# Side-chain swaps in a nanobody designed against a bacterial dehydratase

The target was a putative bacterial pterin-4-alpha-carbinolamine dehydratase. The site was a mostly helical surface, with hydrophobic side chains interspersed among charged and polar ones.

Target sequence: MQTQSARLSDEEIQVRLLGISDWQLERGELQSTFSLASFPQAIFFVDAIAHIAEVEQHHPDIGIAYDKVTLRIATHSAGGITEKDFKLARRVNQLWQVLSAL

Starting nanobody: DVQLVESGGGLVQPGGSLRLSCAASGRTSSYYIDGWFRQAPGKAREFVVAINDIGSTFDAVSLEGRFTISRDNAKNTVYLQINSLRPEDTAVYYCASLDFDYDPETGYIRLYPYWGQGTLVTVSS

Backbone model:
């Protein structure tokens, strides 16, 4: 059970980024862009992400540019990046790994 | 635990059509992705098509519109309509479900896959 996360140091962030190499720190947010084969498939991916975010009560900023989906994750109430941000990014990666292997 | 049971496989002629069914039972998650995979003799299992809870679909290959997934929520059943069958479509077809199981003790979603037993489709000239 996760009830609270503390702001991570720059060093802690860099170590965790090694586990999600498709993400990078941009302007204080975890950011990644995923390319889908079509707009409907991009919507399929976003819909699944939205469900995870709503249930886990931690939401990314989502940008859709046709077949590309860009996600930005931070914990604004903590003023930075927390473990919640990395947990969400890992969930997104798990979903993408399932979908991209198809 | 979710149980998936496929039916509808059989022998068909090239150019024919077939509708496979996948009946689900035991589902407790409120969000899931259903899909179809196939495995031809001597080949790796490959993804065919998936459908989410709002009816959006995602397919792994350009199947020229020959493979259509649909779902009947009242029957907890997912279908695969296969049209213009070709000999290379001969395979065991598997129903699969990816359940988004919420664990209230951890507060996280667990992605958990379920598989059916498969149903054989044979396309012979």
């Amino acid at each position: 059970m996760q009830t609270q996360s503390a702001r991570l140091s720059d060093e802690e962030i860099q170590v965790r980024l090694l586990g999600i190499s498709d993400w990078q720190l941009e302007r204080g947010e975890l950011q990644s862009t995923f390319s889908l084969a079509s707009f409907p498939q991009a919507i399929f991916f976003v819909d699944a992400i939205a469900h995870i975010a709503e249930v886990e009560q931690h939401h990314p900023d989502i940008g859709i540019a046709y077949d590309k989906v860009t996600l930005r994750i931070a914990t604004h109430s903590a003023g930075g990046i927390t473990e919640k941000d990395f947990k969400l990014a890992r969930r997104v990666n798990q979903l993408w790994q399932v979908l991209s292997a198809l | 635990d979710v149980q998936l049971v496929e039916s509808g496989g059989g022998l068909v002629q090239p150019g024919g059509s077939l509708r496979l069914s996948c009946a689900a039972s035991g589902r407790t998650s409120s969000y899931y992705i259903d899909g179809w995979f196939r495995q031809a003799p001597g080949k790796a299992r490959e993804f065919v098509v998936a459908i989410n809870d709002i009816g959006s679909t995602f397919d792994a290959v350009s199947l020229e519109g020959r493979f259509t997934i649909s779902r009947d929520n009242a029957k907890n059943t997912v279908y695969l309509q296969i049209n213009s069958l070709r000999p290379e479509d001969t395979a065991v077809y598997y129903c699969a479900s990816l359940d988004f199981d919420y664990d209230p003790e951890t507060g996280y979603i667990r992605l958990y896959p379920y598989w059916g037993q498969g149903t054989l489709v044979t396309v012979s000239s």

All structures and effects of swaps were inferred from computed predictions, not measured. Numbering is sequential along each chain, with no antibody scheme, and every swap was in the binder.

At the outset, the binder's CDR1 and CDR2 loops gathered around target F44, D47 and H51. CDR3 reached across target I52, V55, L95 and V98, while framework residues met target L102.

## 1. Mutant I54L, S56R, F58L, P113I

Together, I54L, S56R and F58L in CDR2 and P113I in CDR3 were predicted to stabilize the complex. Binder S56 had only grazed target F44, whereas the long, positive arginine lay against target I43 and F44 and formed a salt bridge with D47. Binder L54 still met target D47, L58 traded target L99 and L102 for P40, and I113 reached target V98.

Target D47 also lost its hydrogen bond to binder Y31 and its proximity to the like-charged binder D53. The salt bridge plausibly helped, although no swap was isolated. This mutant became the running best.

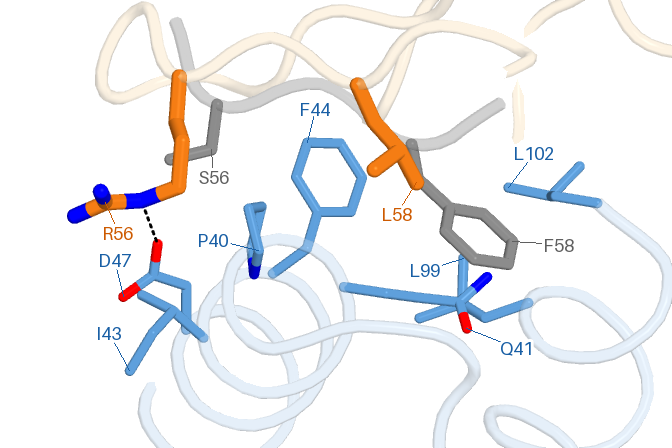
F58L and S56R, with old side chains in gray, new ones in orange, and target residues including P40, F44 and D47 in blue. Only one of the repeated predictions is pictured each time, with dashes for its possible hydrogen bonds; only those that persist from model to model count as bonds in the text.

## 2. Mutant I33L, L58T

The calculation strongly disfavored I33L in CDR1 paired with L58T in CDR2. Both original residues had rested on target F44, and binder L58 also covered target P40 and Q41. The mutant could not be placed reliably, so poorer hydrophobic cover of that aromatic ring was only a possible cause.

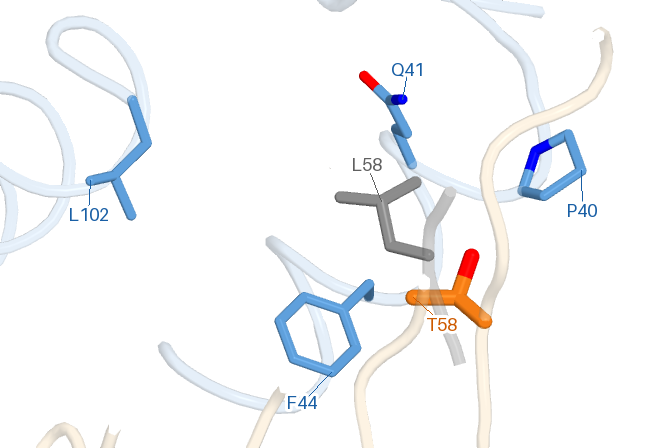
L58T beside target P40, Q41, F44 and L102.

## 3. Mutant N52S, Y108H

N52S in CDR2 with Y108H in CDR3 was predicted to destabilize the complex greatly. Binder N52 had touched target F44 and hydrogen-bonded to D47, while binder Y108 lay against target E56 and K87. Serine may have been too short to keep that bond, but no dependable structure emerged to show it.

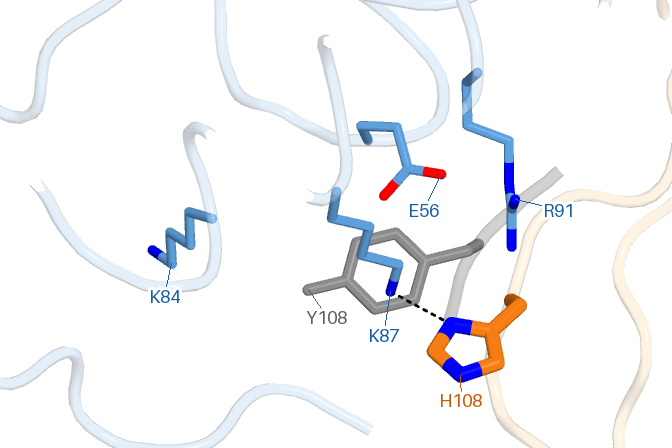
Y108H with target E56, K84, K87 and R91.

## 4. Mutant S30A, Y31L, N52Y, L54P

Combining S30A and Y31L in CDR1 with N52Y and L54P in CDR2 was heavily disfavored, and the binding geometry became uncertain. The replaced residues had lined the target surface formed by F44, D47, A48 and H51. A bulky tyrosine could have crowded this region, and proline could have distorted CDR2.

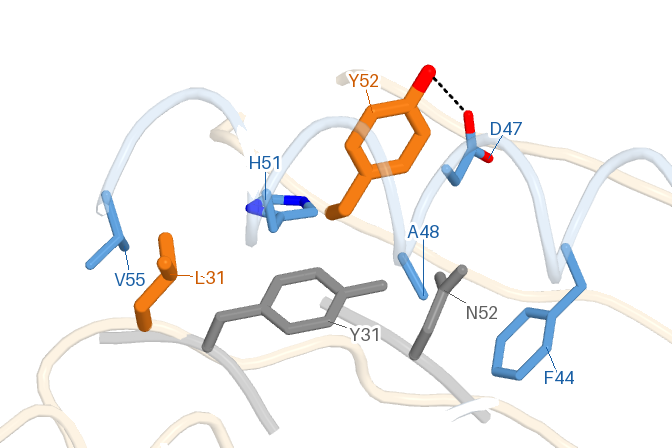
Y31L and N52Y near target F44, D47, A48 and H51.

## 5. Mutant Y31D, L58R, Y102H, I109K

A large destabilization was predicted for Y31D, L58R, Y102H and I109K, which spanned all three loops. The old side chains had covered largely nonpolar target residues, including P40, F44, A48, I52 and V55. Burying charges there would probably be costly, although the new contacts could not be assigned with confidence.

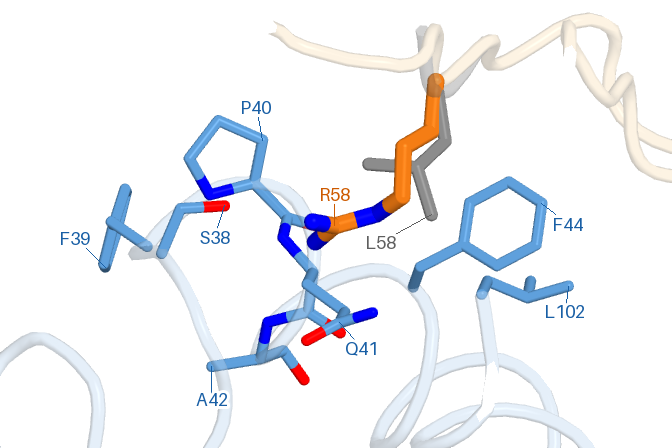
L58R, with the mutant laid onto the earlier design's pose, near target P40, Q41 and F44.

## 6. Mutant S30G, N52E, R56N, Y108W

S30G, N52E, R56N and Y108W were strongly disfavored as a group and yielded no trustworthy arrangement. In CDR2, the swaps removed the arginine that paired with target D47 and turned that aspartate's hydrogen-bond partner into another acid. Charge repulsion was a reasonable inference, but the glycine in CDR1 and tryptophan in CDR3 may also have contributed.

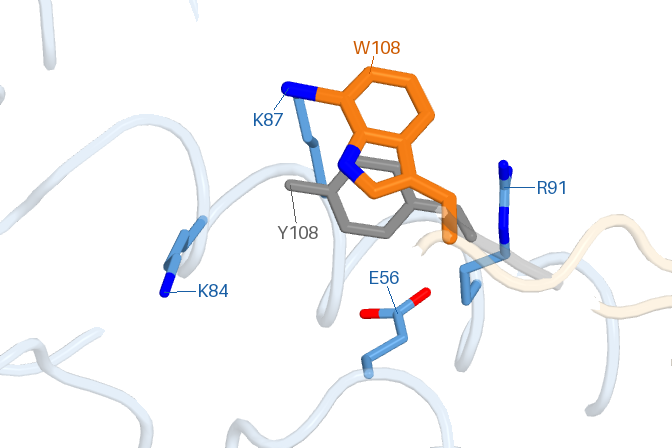
Y108W alongside target E56, K84, K87 and R91.

## 7. Mutant S29A, Y31F, Y108E, I109L

The calculation favored S29A and Y31F in CDR1 together with Y108E and I109L in CDR3. Binder position 29 remained without steady contact, and F31 covered target A48 and H51 just as tyrosine had. Binder E108 gave up the packing against target E56 and K87 and only brushed R91.

Binder L109 kept target I52, exchanged V55 for packing against R91, and hydrogen-bonded through the backbone to target Q94 instead of E56 and R91. Binder L111 gained target V98, while framework F47 left target L102. A better-seated CDR3 may explain the gain, and all four swaps were carried forward.

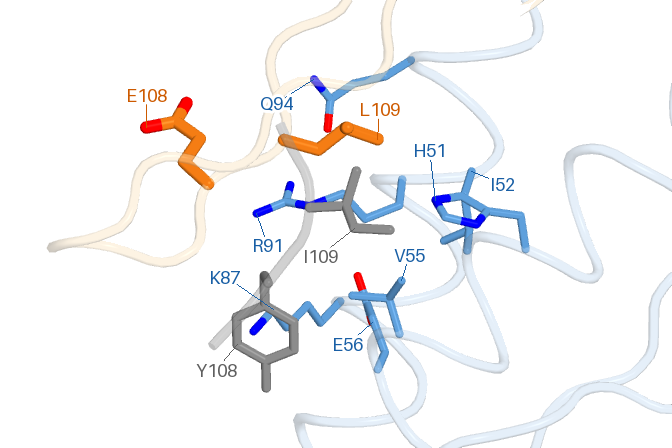
I109L and Y108E among target I52, V55, E56, R91 and Q94.

## 8. Mutant F31Q, N52H, L58Q, F100S

F31Q, N52H, L58Q and F100S were predicted to destabilize the complex severely, leaving its geometry unresolved. In CDR3, binder F100 had contacted target A48, H51, I52 and L95. Making it polar, along with binder F31 and L58, probably stripped away hydrophobic packing, while histidine may have disrupted the hydrogen bond to target D47.

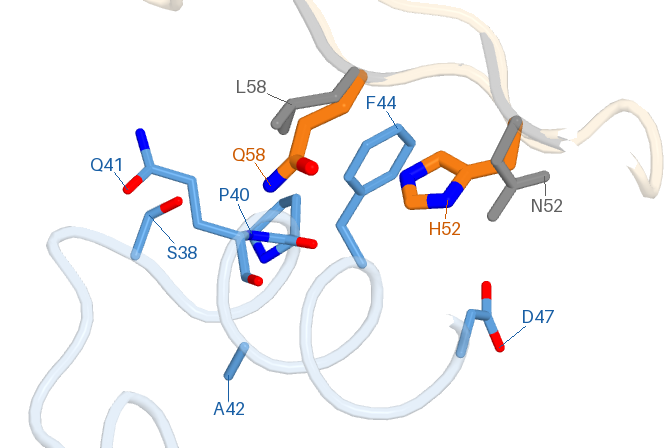
L58Q and N52H, with the mutant superimposed on the earlier design's pose, beside target P40, Q41, F44 and D47.

## 9. Mutant F100L, P104D

The CDR3 swaps F100L and P104D left predicted stability about unchanged. The smaller leucine retained only target I52, and binder position 104 made no steady contact in either form. Binder L111 lost target L95, but binder S30 gained a hydrogen bond to target H51 and binder F31 reached target D47, perhaps in compensation. Neither swap was kept from this mutant.

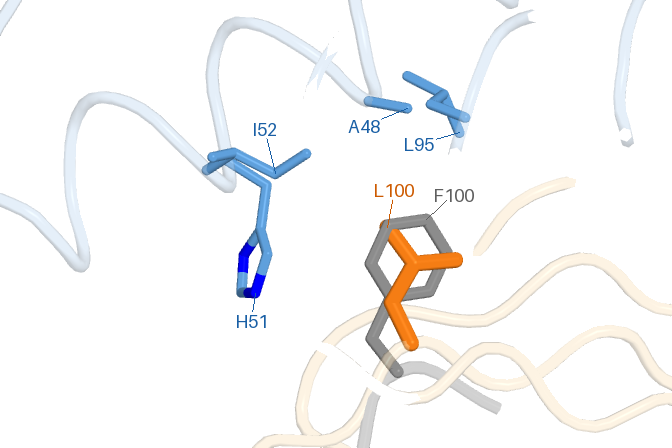
F100L with target A48, H51, I52 and L95.

## 10. Mutant L54G, R56T, L58I, Y102R

L54G, R56T and L58I in CDR2, with Y102R in CDR3, were strongly disfavored. Binder G54 and T56 both lost target D47, and binder I58 no longer reached target P40. Binder R102 hydrogen-bonded to the backbone of target V55, and binder E108 gained a salt bridge to target R91. These additions apparently could not offset the lost CDR2 packing and charge pairing.

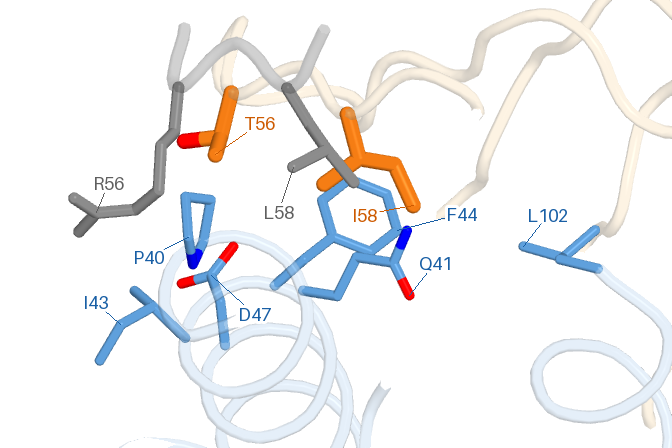
L58I and R56T near target P40, I43, F44 and D47.

## 11. Mutant I33T, E108S

I33T in CDR1 with E108S in CDR3 was predicted to destabilize the complex. Binder T33 still met target F44, and binder S108 still skimmed target R91, so the direct contacts explained little. Indirect losses may have mattered, since framework F37 left target L102 and binder F100 left target H51.

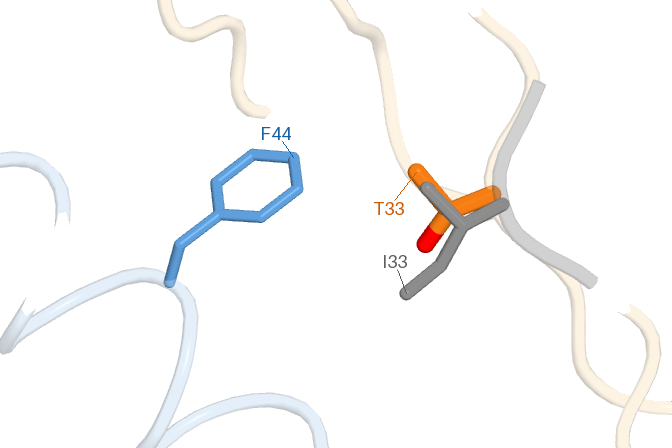
I33T next to target F44.

## 12. Mutant F31Y, A50N, F100M, I113P

The calculation heavily disfavored F31Y, A50N, F100M and I113P. In CDR2, binder A50 had sat against target F44, which the polar asparagine scarcely reached, and binder N52 lost that ring too. Binder M100 dropped target A48 and L95, and binder P113 dropped target L102. New hydrogen bonds, from binder Y31 to the target D47 backbone and binder Y102 to target E56, seemed insufficient to repay the thinner packing.

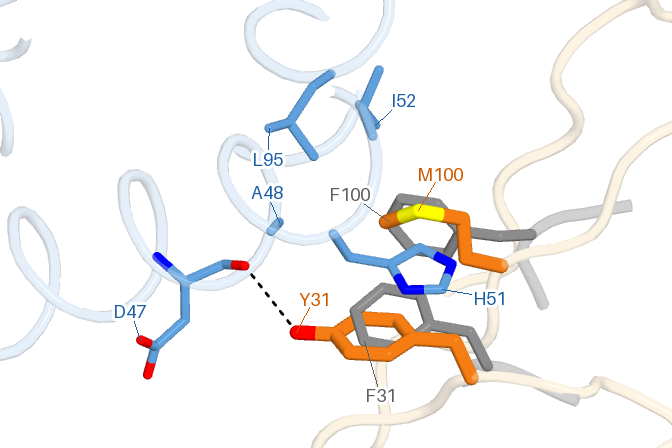
F100M and F31Y with target D47, A48, H51, I52 and L95.

## 13. Mutant D53S, F100L

D53S in CDR2 with F100L in CDR3 was predicted to stabilize the complex. Binder L100 held target A48 and I52 but released H51 and L95. Binder F31 gained target D47, binder Y102 hydrogen-bonded to target E56, and binder E108 formed a salt bridge with target R91.

Binder position 53 had no steady contact before or after. Because F100L had been neutral alongside P104D, removing a negative charge from the loop facing target D47 may have helped, although D53S was never tested alone. Both swaps entered the running best.

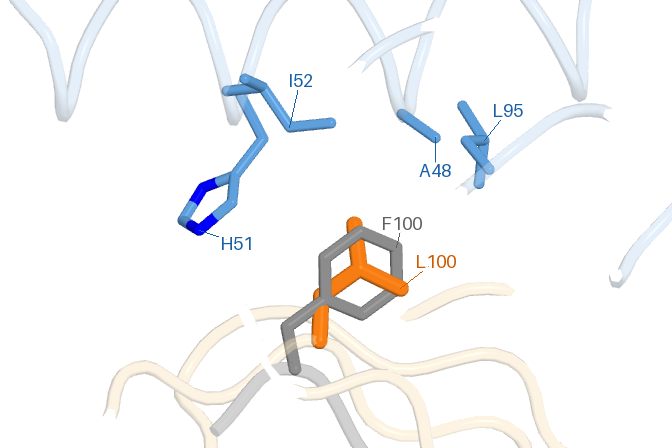
F100L amid target A48, H51, I52 and L95.

## 14. Mutant I33A, L111I

I33A in CDR1 and L111I in CDR3 were favored by the calculation. Alanine still contacted target F44 despite its small size, and the beta-branched isoleucine added target L95 to Q94 and V98. Binder I113 gained target L102, while binder E108 lost its salt bridge. Closer hydrophobic fit was a plausible explanation, and the pair was retained.

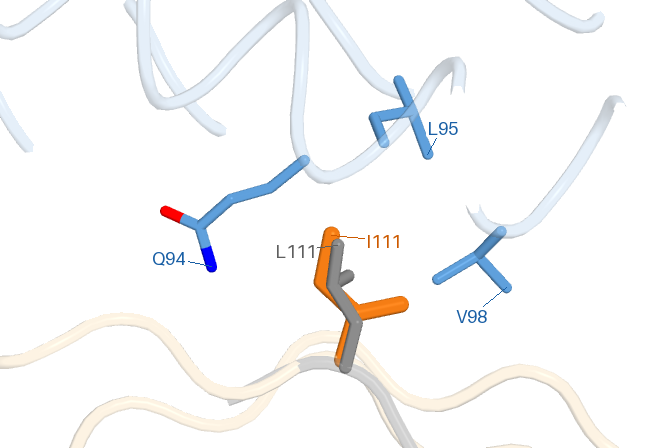
L111I beside target Q94, L95 and V98.

## 15. Mutant S30Q, A50I, L100V, L109E

A large loss of stability was predicted for S30Q, A50I, L100V and L109E. Contacts at binder positions 30 and 50 changed little, but the shorter V100 traded target A48 and I52 for H51. Binder E109 lost target I52 and the backbone hydrogen bond to Q94, and brought its negative charge near target E56. Both repulsion and the uncovering of target I52 probably contributed.

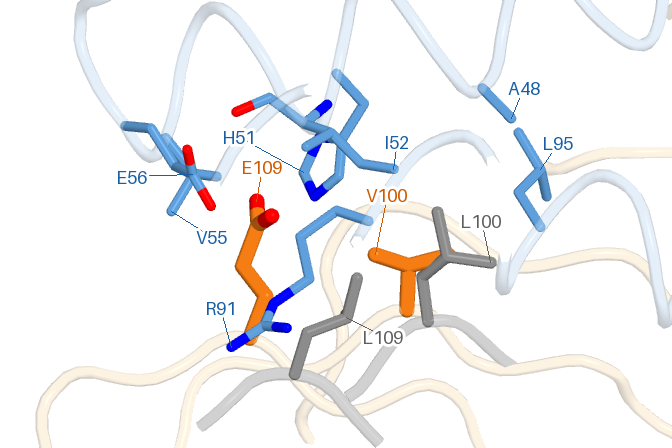
L109E and L100V among target A48, H51, I52, E56 and R91.

## 16. Mutant F31T, R56G, L109I, I111L

F31T, R56G, L109I and I111L were strongly disfavored, and the nanobody shifted on the target. Binder T31 had no steady contact, and G56 could not form the salt bridge to target D47. Binder I109 moved onto target L95, binder L111 slid toward target L102, and binder Y32 came against target F44 and D47. Removing two large anchoring side chains may have allowed the slip.

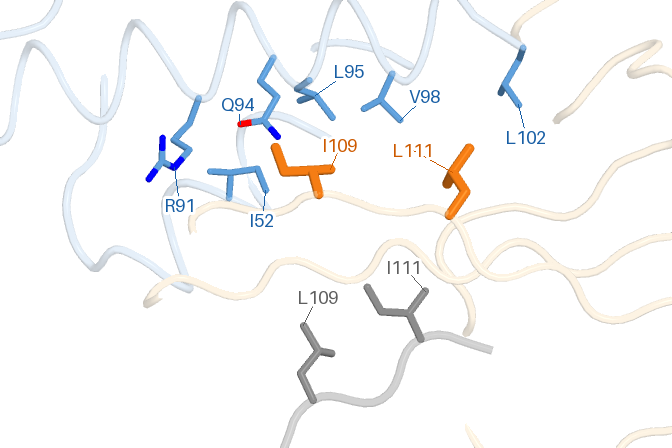
L109I and I111L, with the old binder laid onto the new pose, near target I52, Q94, L95, V98 and L102.

## 17. Mutant S30G, R56Y

S30G in CDR1 with R56Y in CDR2 was predicted to destabilize the complex greatly. Glycine gave up only a glancing contact with target H51. Tyrosine kept target I43 but lost F44 and the salt bridge to D47, and binder A33 also left target F44. A neutral ring seemed a poor substitute for arginine's combination of reach and charge.

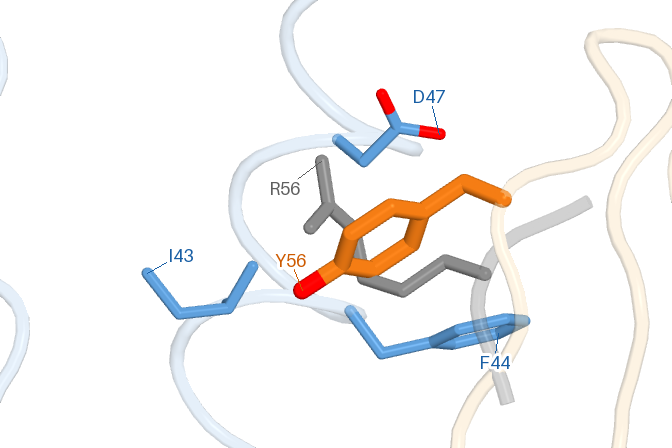
R56Y with target I43, F44 and D47.

## What the predictions favored

The best design overall was mutant 14, which accumulated the swaps of mutants 1, 7, 13 and 14. It was strongly favored over the start, and its interface was predicted with confidence.

Final nanobody: DVQLVESGGGLVQPGGSLRLSCAASGRTASFYADGWFRQAPGKAREFVVAINSLGRTLDAVSLEGRFTISRDNAKNTVYLQINSLRPEDTAVYYCASLDLDYDPETGELRIYIYWGQGTLVTVSS

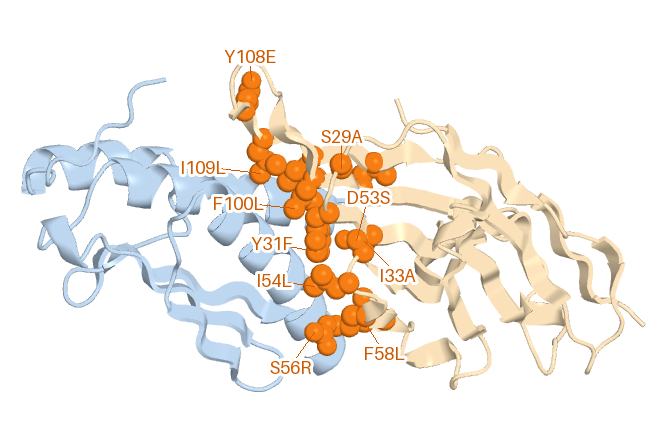
The whole final complex, with the target in pale blue, the binder in pale orange, and side chains that differ from the start as orange spheres.

Because swaps always came in groups, the preferences of individual positions remain inferences. Around target D47, the predictions favored binder R56 for a salt bridge, N52 for a hydrogen bond and L54 for packing, with neutral S53 nearby. Target F44 was covered by the small binder residues A33 and A50 and the hydrophobic L58, while the ring of binder F31 covered target A48 and H51.

In CDR3, the predictions favored nonpolar side chains: binder L100 and L109 against target I52, and binder L98, I111 and I113 along the target stretch from Q94 to L102, supported by framework F37. Binder Y102 and backbone hydrogen bonds at G107 and L109 supplied polar contacts. The combinations to avoid were those that removed binder R56 or N52, or put polar or charged side chains at binder positions 31, 33, 50, 58, 100 or 109.